# Side-chain changes in a nanobody against nuclear transport factor 2

Target, nuclear transport factor 2: MGDKPIWEHIGSSFIQHYYQLFDNDRTQLGAIYIDASCLTWEGQQFQGKAAIVEKLSSLPFQKIQHSIMAQDHQPTPDSCIISMAVGQLKVDEDPIMGFHQMFLLKNINDAWVCTNDMFRLALHNFG

Starting nanobody, numbered sequentially along the chain: QVQLQESGGGLVQAGGSLRLSCAASGNTSILYSMGWYRQAPGKEREFVAAIDLDGDTVYADSVKGRFTISRDNAKNTVYLQMNSLKPEDTAVYYCASLLQLYWGQGTQVTVSS

Computed backbone of the complex, before any changes:
Amino acid sequence: MGDKPIWEHIGSSFIQHYYQLFDNDRTQLGAIYIDASCLTWEGQQFQGKAAIVEKLSSLPFQKIQHSIMAQDHQPTPDSCIISMAVGQLKVDEDPIMGFHQMFLLKNINDAWVCTNDMFRLALHNFG
Amino acid sequence: QVQLQESGGGLVQAGGSLRLSCAASGNTSILYSMGWYRQAPGKEREFVAAIDLDGDTVYADSVKGRFTISRDNAKNTVYLQMNSLKPEDTAVYYCASLLQLYWGQGTQVTVSS
């Protein structure tokens, strides 16, 4: 209790903030990206805050809820934070799906923002 | 929007104590981890302490054992109890979300010898 390093607190706070915004109003996610940010969504790349928000806002669903099952955080040598979330999401009335998402967090102009973002659904079938 | 309002700053003698408060209002459902930062004149702003919703805390080494951060979730308020104050603790103290997306206006703490 109280033994976690600051970068673990920052990463955990970001995960909670990100999915709260995503699930309630993903058009507000622009504040966490910058013009240099890159999103890879299921293998397709989107460059810059405007393109990223447009992609996320255009996703074809009305309701979504993310449930985070696990998260991992690492500091980088250049004072960034790598954060990874693994969990489940429920879109509208569809069956629950797994997902993985990784963020690179950097403090820019006195705010922690996401410069790199990679998202994949866990749709692999191995058997 | 979220607004953060600090209070409790002032002038105190070395060895004394102060308690800072940070009241949050507005859309507080997006506030999870909250923290205190401070900035002395001519220096960069530095981290002081943070607390998450579960009550887990982290402190800068310079304040461990002297400062205690706490929160009252029913009042949307975060506190910083500062004991054994030293002249080097003199600064403007800011309440902020840990992601630094929301900041208060700051409260002056001055510790005289």
């Amino acid at each position: 209790m109280g033994d976690k390093p600051i970068w673990e607190h920052i990463g955990s706070s970001f995960i909670q903030h990100y999915y709260q915004l995503f699930d309630n109003d993903r058009t507000q996610l622009g504040a966490i990206y910058i013009d240099a940010s890159c999103l890879t969504w299921e293998g397709q790349q989107f460059q810059g805050k405007a393109a990223i928000v447009e992609k996320l806002s255009s996703l074809p669903f009305q309701k979504i809820q993310h449930s985070i099952m696990a998260q991992d955080h690492q500091p980088t040598p250049d004072s960034c934070i790598i954060s990874m979330a693994v969990g489940q999401l429920k879109v509208d009335e569809d069956p629950i799906m797994g997902f993985h998402q990784m963020f690179l967090l950097k403090n820019i102009n006195d705010a922690w923002v996401c410069t790199n973002d990679m998202f994949r659904l866990a749709l692999h079938n191995f058997g | 929007q979220v607004q953060l309002q600090e209070s409790g700053g002032g002038l105190v003698q070395a060895g004394g104590s102060l308690r800072l408060s940070c009241a949050a209002s507005g859309n507080t459902s997006i506030l999870y981890s909250m923290g205190w930062y401070r900035q002395a004149p001519g220096k960069e702003r530095e981290f002081v302490a943070a607390i998450d919703l579960d009550g887990d805390t982290v402190y800068a080494d310079s304040v461990k054992g002297r400062f205690t951060i706490s929160r009252d979730n029913a009042k949307n308020t975060v506190y910083l109890q500062m004991n054994s104050l030293k002249p080097e603790d003199t600064a403007v103290y800011y309440c902020a979300s840990l992601l630094q997306l929301y900041w208060g206006q700051g409260t002056q703490v001055t510790v005289s010898s």

All structures and binding effects described here were computed, and none was measured.

(1) The D56R variant was predicted to bind far more weakly than the parent sequence, at this point the starting nanobody. Binder D56, in CDR2, had rested against target K4 and formed a salt bridge with it. With arginine there, the complex could not be modelled reliably. A long, positively charged side chain beside a lysine probably brought repulsion, crowding or both. D56 stayed.

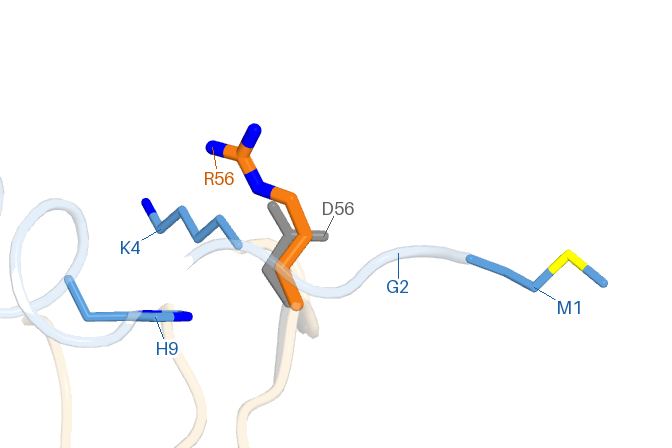
D56R near target M1, G2, K4 and H9, with the old side chain in gray, the new one in orange and target residues in blue. Only one of the repeated predictions is pictured each time, with dashes for its possible hydrogen bonds; the discussion ignores those that don't recur across predictions.

(2) The binder bearing D56S was modelled to engage the target about as tightly as the parent sequence. Serine gave up the salt bridge and only grazed target K4 and H9, while binder D52 gained a hydrogen bond to H9. The bridge from position 56 thus seemed dispensable or readily compensated, which suggested that arginine had suffered more from what it added than from what it removed. The change was not kept.

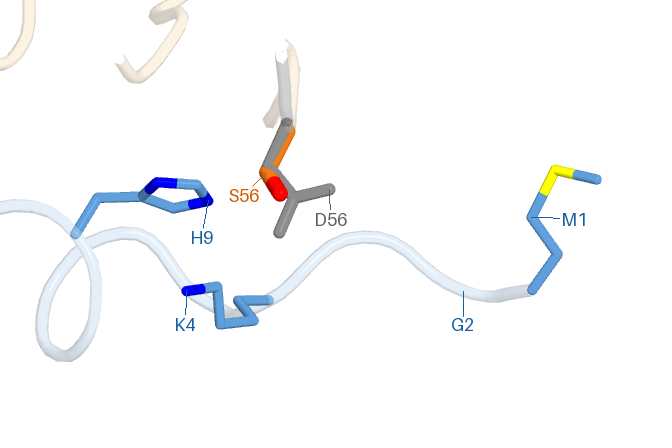
D56S beside target M1, G2, K4 and H9.

(3) Predicted engagement of the target by the L99I variant waned sharply. Binder L99, in CDR3, had nestled against target S13, F14, H17 and W112, with a hydrogen bond between its backbone and that of W112. The variant yielded no trustworthy binding geometry. Isoleucine is as large as leucine and similarly hydrophobic, but it branches closer to the backbone, which may have spoiled both the fit and the backbone pairing. Leucine was retained.

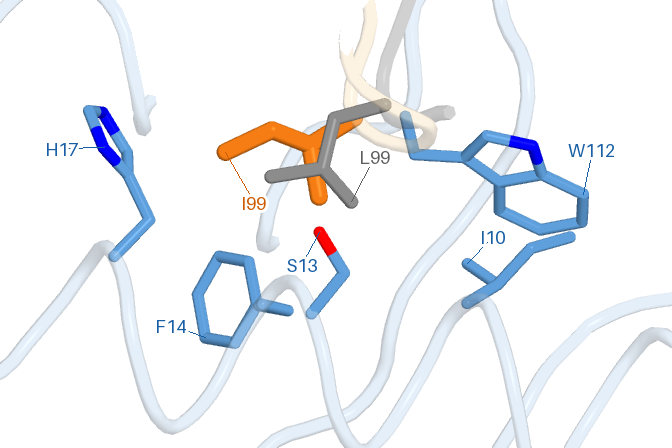
L99I among target I10, S13, F14, H17 and W112.

(4) Given Y32T+V58Q, the binder was expected to bind much worse than the parent sequence. Binder Y32, in CDR1, had leaned on target Q16, and binder V58, in CDR2, on target I6 and H9. No dependable arrangement emerged for the variant. Removing an aromatic ring and making a hydrophobic contact polar could each have loosened the hold on this target helix, but their effects could not be separated. Both were dropped.

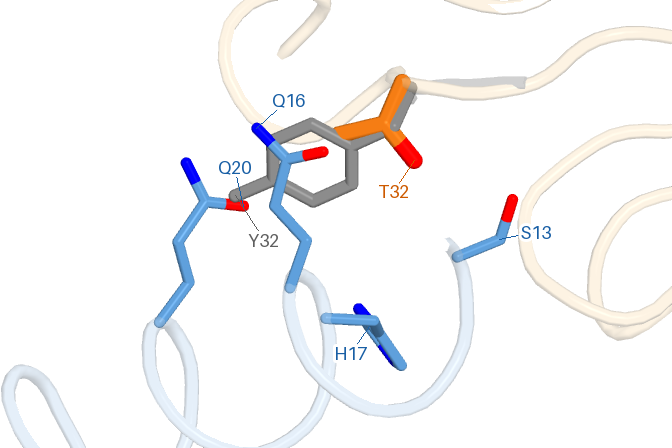
Y32T with target S13, Q16, H17 and Q20.

(5) With T57S, computed affinity held at about the level of the parent sequence. Binder position 57, in CDR2, only brushed target G2, D3 and H9, before and after. Serine keeps the hydroxyl of threonine and lacks a methyl group that apparently did little here. T57 remained.

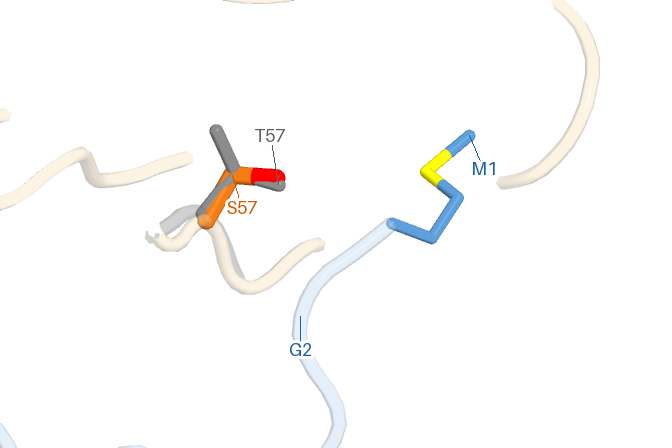
T57S near target M1 and G2.

(6) The S29T+L98Y variant was predicted to show far weaker binding than the parent sequence. Binder S29, in CDR1, had scarcely reached target Q20, whereas binder L98, in CDR3, had sat against target I6, H9 and I10. The variant could not be placed with confidence. Fitting a large, rigid ring with a polar tip into that mostly nonpolar patch seemed the likelier difficulty, although neither change was tested alone. Neither was kept.

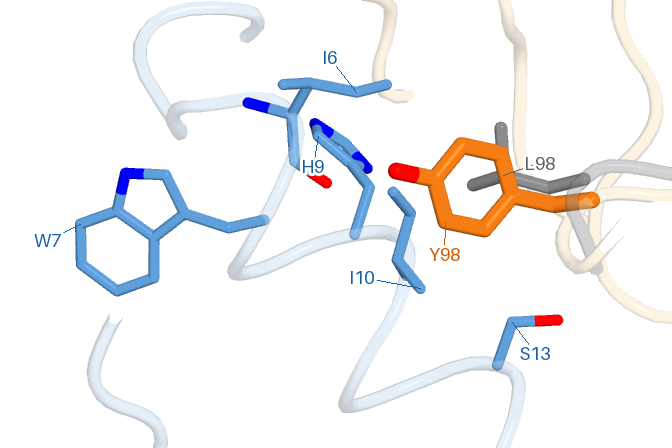
L98Y, laid onto the earlier design's pose, with target I6, W7, H9, I10 and S13.

(7) The binder bearing Q100D was computed to engage the target much less tightly than the parent sequence. Binder Q100, in CDR3, had hydrogen-bonded to target N107 and lain against D110 and W112. Aspartate gave no reliable complex, plausibly because it set a negative charge beside the acidic target D110. The change was discarded.

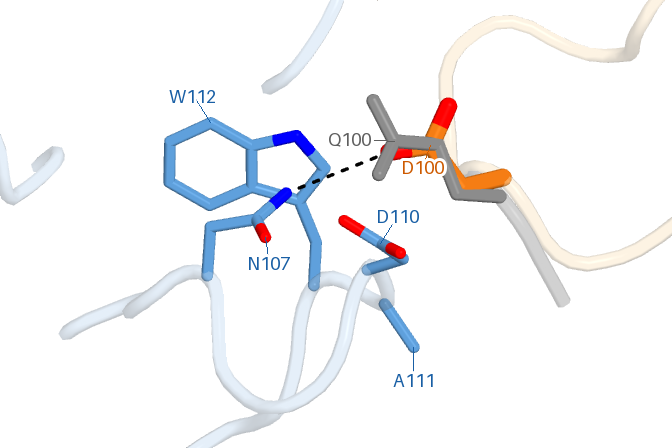
Q100D beside target N107, D110, A111 and W112.

(8) Modelled engagement by the Q100G variant intensified greatly. Glycine lost the hydrogen bond to target N107 and made only glancing contact with D110 and A111, so the contacts did not explain the gain. One possibility was that glycine, which has no side chain and allows unusual backbone angles, let CDR3 settle with less strain. Q100G entered the parent sequence.

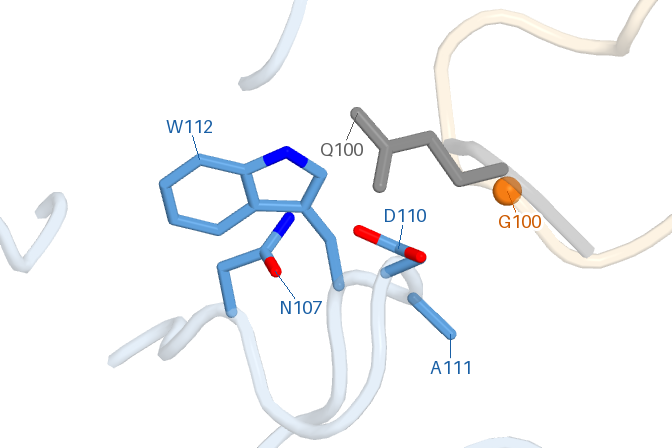
Q100G beside target N107, D110, A111 and W112.

(9) When given I30R+L98Q, the binder was predicted to bind far worse than the new parent sequence. In that parent, binder I30 of CDR1 lightly touched target H17 and Q20, and binder L98 still covered target I6, H9 and I10. No convincing bound structure was found for the variant. An amide is costly to bury against isoleucines, and arginine added charge and length at the other site, so either change could have been responsible. Both were set aside.

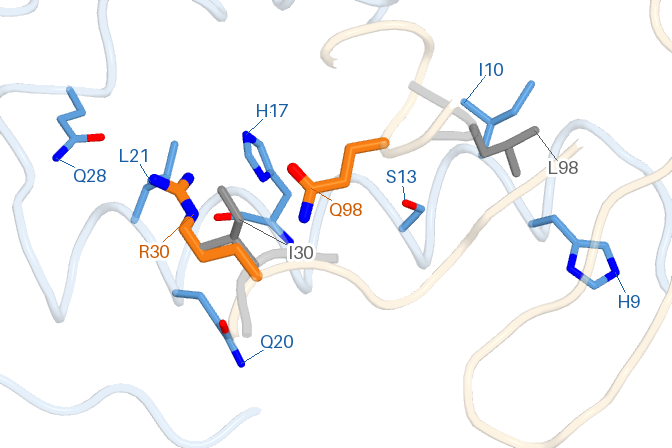
I30R+L98Q, laid onto the earlier design's pose, with target H9, I10, S13, H17, Q20 and L21.

(10) As a result of L101F, predicted affinity increased. Binder L101, in CDR3, had rested on target H17. Phenylalanine kept that contact and also reached target I32, A111 and V113, while elsewhere binder D56 stopped packing against target K4. The broader ring probably helped by covering a nonpolar surface that leucine had left unused. L101F was carried forward alongside Q100G.

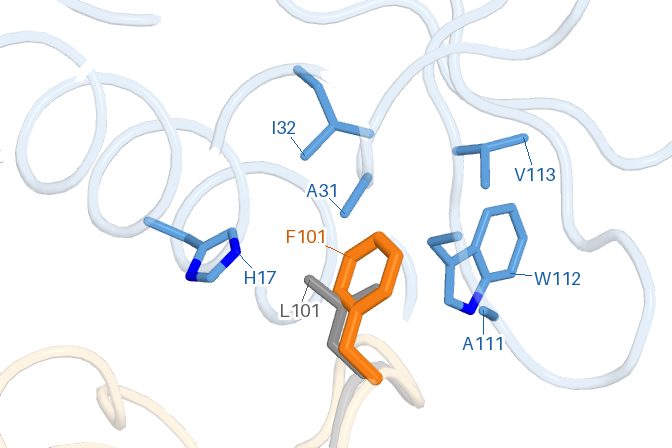
L101F among target H17, A31, I32, A111, W112 and V113.

(11) The S33T+G100F variant was expected to show much weaker binding than the parent sequence. Binder S33, in CDR1, had skimmed target H9 and S13, and binder G100 had skimmed target D110 and A111. The variant's placement was too uncertain to interpret. A bulky ring where removing the side chain had helped was the natural suspect, though the added methyl at position 33 could not be cleared. Neither change was adopted.

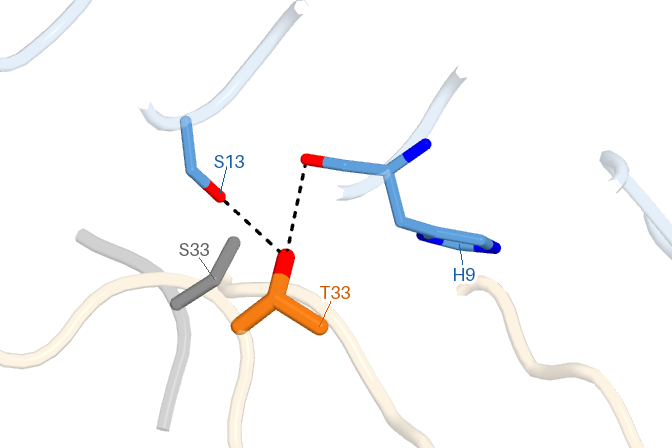
S33T next to target H9 and S13.

(12) The binder bearing I30L+T57A was modelled to engage the target more tightly than the parent sequence. Binder I30 had by now settled against target H17, and leucine extended that contact to Q20 and L21. Binder A57, like the threonine before it, hardly met target D3 and H9, and the binder's framework W103 lost its contact with target D110. Leucine's reach along the helix offered the more plausible explanation, but the pair was never split to confirm it. Both changes joined the parent sequence.

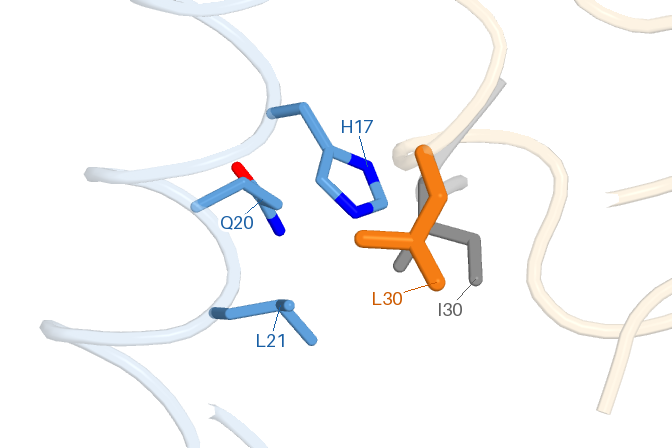
I30L with target H17, Q20 and L21.

(13) Computed engagement by the G100K variant fell steeply. Binder G100 had lain at the fringe of target D110 and A111, so a lysine might have found an acidic partner, yet no reliable complex resulted. Glutamine, aspartate and lysine had now each fared worse than glycine, suggesting that space or backbone freedom mattered more here than complementary charge. Glycine stayed.

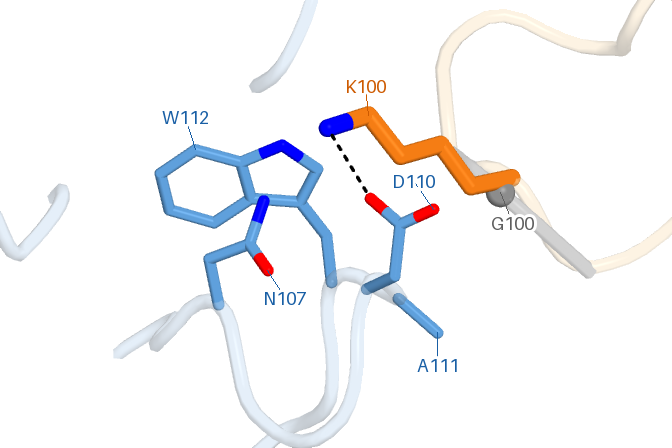
G100K beside target N107, D110, A111 and W112.

(14) Given A57L+L98Q, the binder was predicted to bind much worse than the parent sequence. Binder L57 only grazed target D3, and binder Q98 still lay against target H9 and I10, as leucine had. Other contacts shifted: binder S33 gained a hydrogen bond to target H9, and binder D52 and W103 came to rest on target H9 and D110, respectively. However, D52 lost its salt bridge to target K4, and binder L30 drew away from target Q20. Burying a polar amide and losing that bridge may have outweighed the gains, although the blame could not be assigned to one change. Both were rejected.

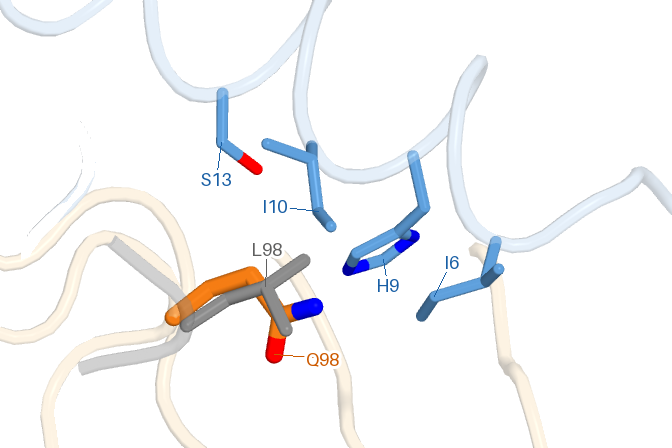
L98Q with target I6, H9, I10 and S13.

(15) As a result of L98S, modelled affinity decreased. Serine touched target H9 and hydrogen-bonded to it, but no longer reached I10. New contacts from binder A50 to target H9 and from binder W103 to target D110 did not make up the difference. This single change gave the cleanest evidence that hydrophobic cover of I10 was probably worth more than a hydrogen bond from position 98. L98 was retained.

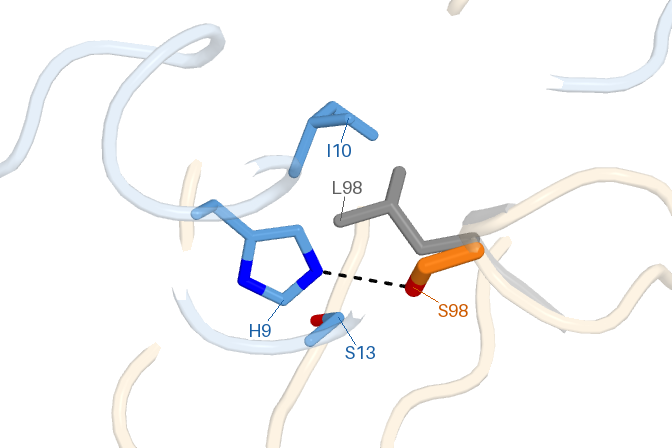
L98S with target H9, I10 and S13.

(16) The S33D variant was predicted to bind on par with the parent sequence. Where serine had made only faint contact, binder D33 hydrogen-bonded to target H9 and pressed against S13. Binder Y32 gained target H17 but lost S13, while binder D52 and L98 picked up target H9 and I6, respectively. Meanwhile target Q20 lost both a hydrogen bond from binder S29 and packing from binder L30. Gains and losses appeared to cancel, and the parent sequence stood.

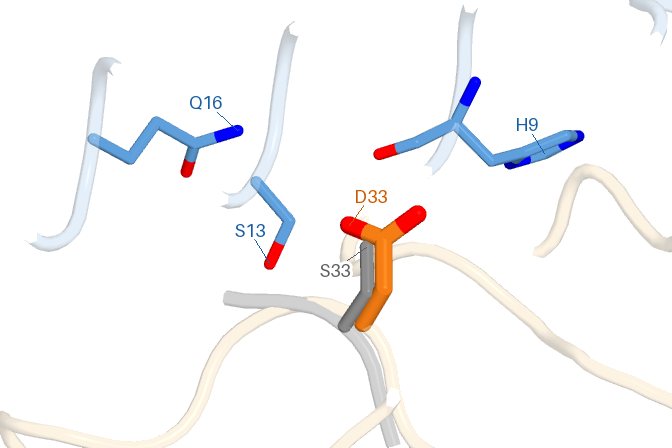
S33D near target H9, S13 and Q16.

(17) The binder bearing Y32F+S33D was computed to engage the target more tightly than the parent sequence. Binder Y32 had lain on target S12, S13 and Q16, whereas phenylalanine sat farther along the helix, on Q16, H17 and Q20. Binder D33 again hydrogen-bonded to target H9 and rested on S13, now with a backbone hydrogen bond to S13 as well, and binder D52 gained contact with H9. Because S33D alone had been neutral, the gain pointed to Y32F, either by itself or in cooperation with D33. Losing the hydroxyl may have let the ring shift and made room for its neighbour. Both changes were kept.

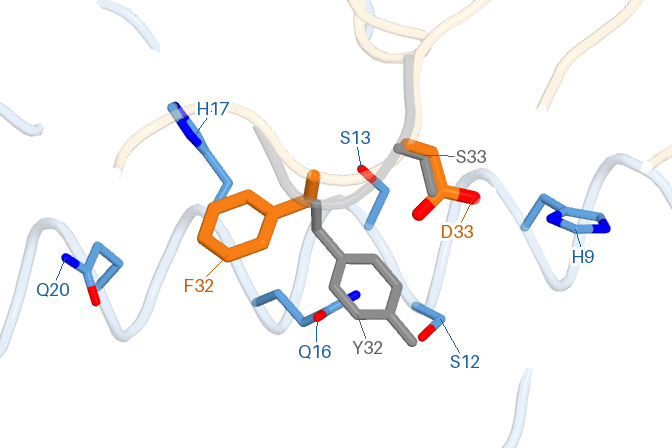
Y32F+S33D along target H9, S12, S13, Q16, H17 and Q20.

(18) Predicted engagement by the Y59V+F101V variant waned relative to the parent sequence. Binder position 59, in CDR2, had no consistent contact with the target in either form. Binder F101 had spanned target H17, I32, A111, W112 and V113, but valine scarcely reached H17. Binder L30 also lost target L21, binder L99 lost target I10, and binder D33 lost its backbone hydrogen bond to target S13. Vacating the nonpolar surface under the ring was the likely cause, though an indirect effect of Y59V remained possible. Neither change was kept.

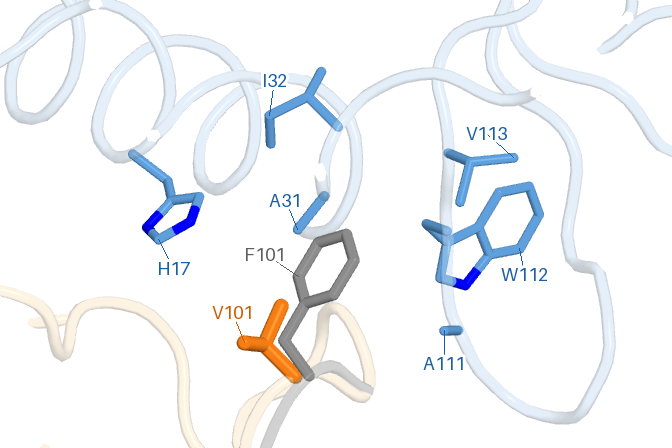
F101V among target H17, A31, I32, A111, W112 and V113.

The best design overall was variant 17, which carried I30L+Y32F+S33D+T57A+Q100G+L101F. It was predicted to bind far better than the starting nanobody, and its interface was modelled with confidence.

Final sequence: QVQLQESGGGLVQAGGSLRLSCAASGNTSLLFDMGWYRQAPGKEREFVAAIDLDGDAVYADSVKGRFTISRDNAKNTVYLQMNSLKPEDTAVYYCASLLGFYWGQGTQVTVSS

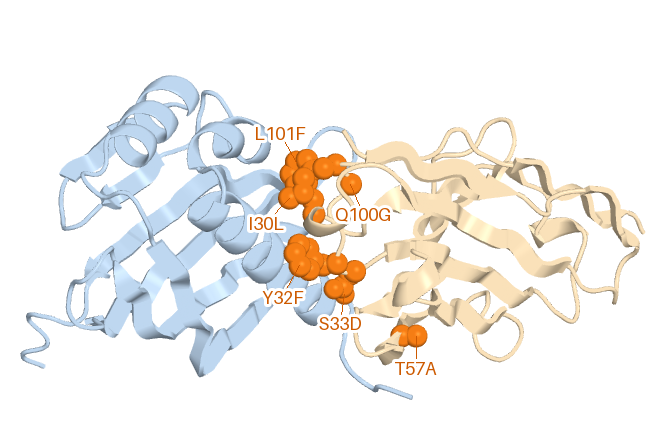
The whole final complex, with the target in pale blue, the binder in pale orange and the side chains that differ from the start as orange spheres.

The predictions favored a binder that covered the target's helical surface from I6 to L21, and the nearby strand from A111 to V113, with well-fitted hydrophobic side chains. CDR3 supplied the core. Leucine was preferred at binder position 98, over target H9 and I10, and at 99, where it lay on target I10, S13, F14 and H17 and paired its backbone with W112. Glycine was the best residue tried at binder position 100, and phenylalanine the best at 101, where it bridged target H17, I32 and the strand.

Around that core, the predictions favored binder L30 and F32 against target Q16, H17, Q20 and L21, with binder D33 as a hydrogen-bond partner for target H9 and S13, although all three entered through paired changes. Salt bridges from binder D52 to target K4 and from binder R45 to target D110 flanked the site, and binder F47 covered target I6, but those binder residues were never varied. Binder positions 56 and 57 tolerated small replacements.

The predictions disfavored arginine at binder position 56 beside target K4, isoleucine at 99, either charge at 100 and serine at 98. On the weaker evidence of paired changes, they also argued against tyrosine or glutamine at 98, a bulky ring at 100, a polar residue at 58, and trading the aromatic ring at 32 or 101 for a small side chain.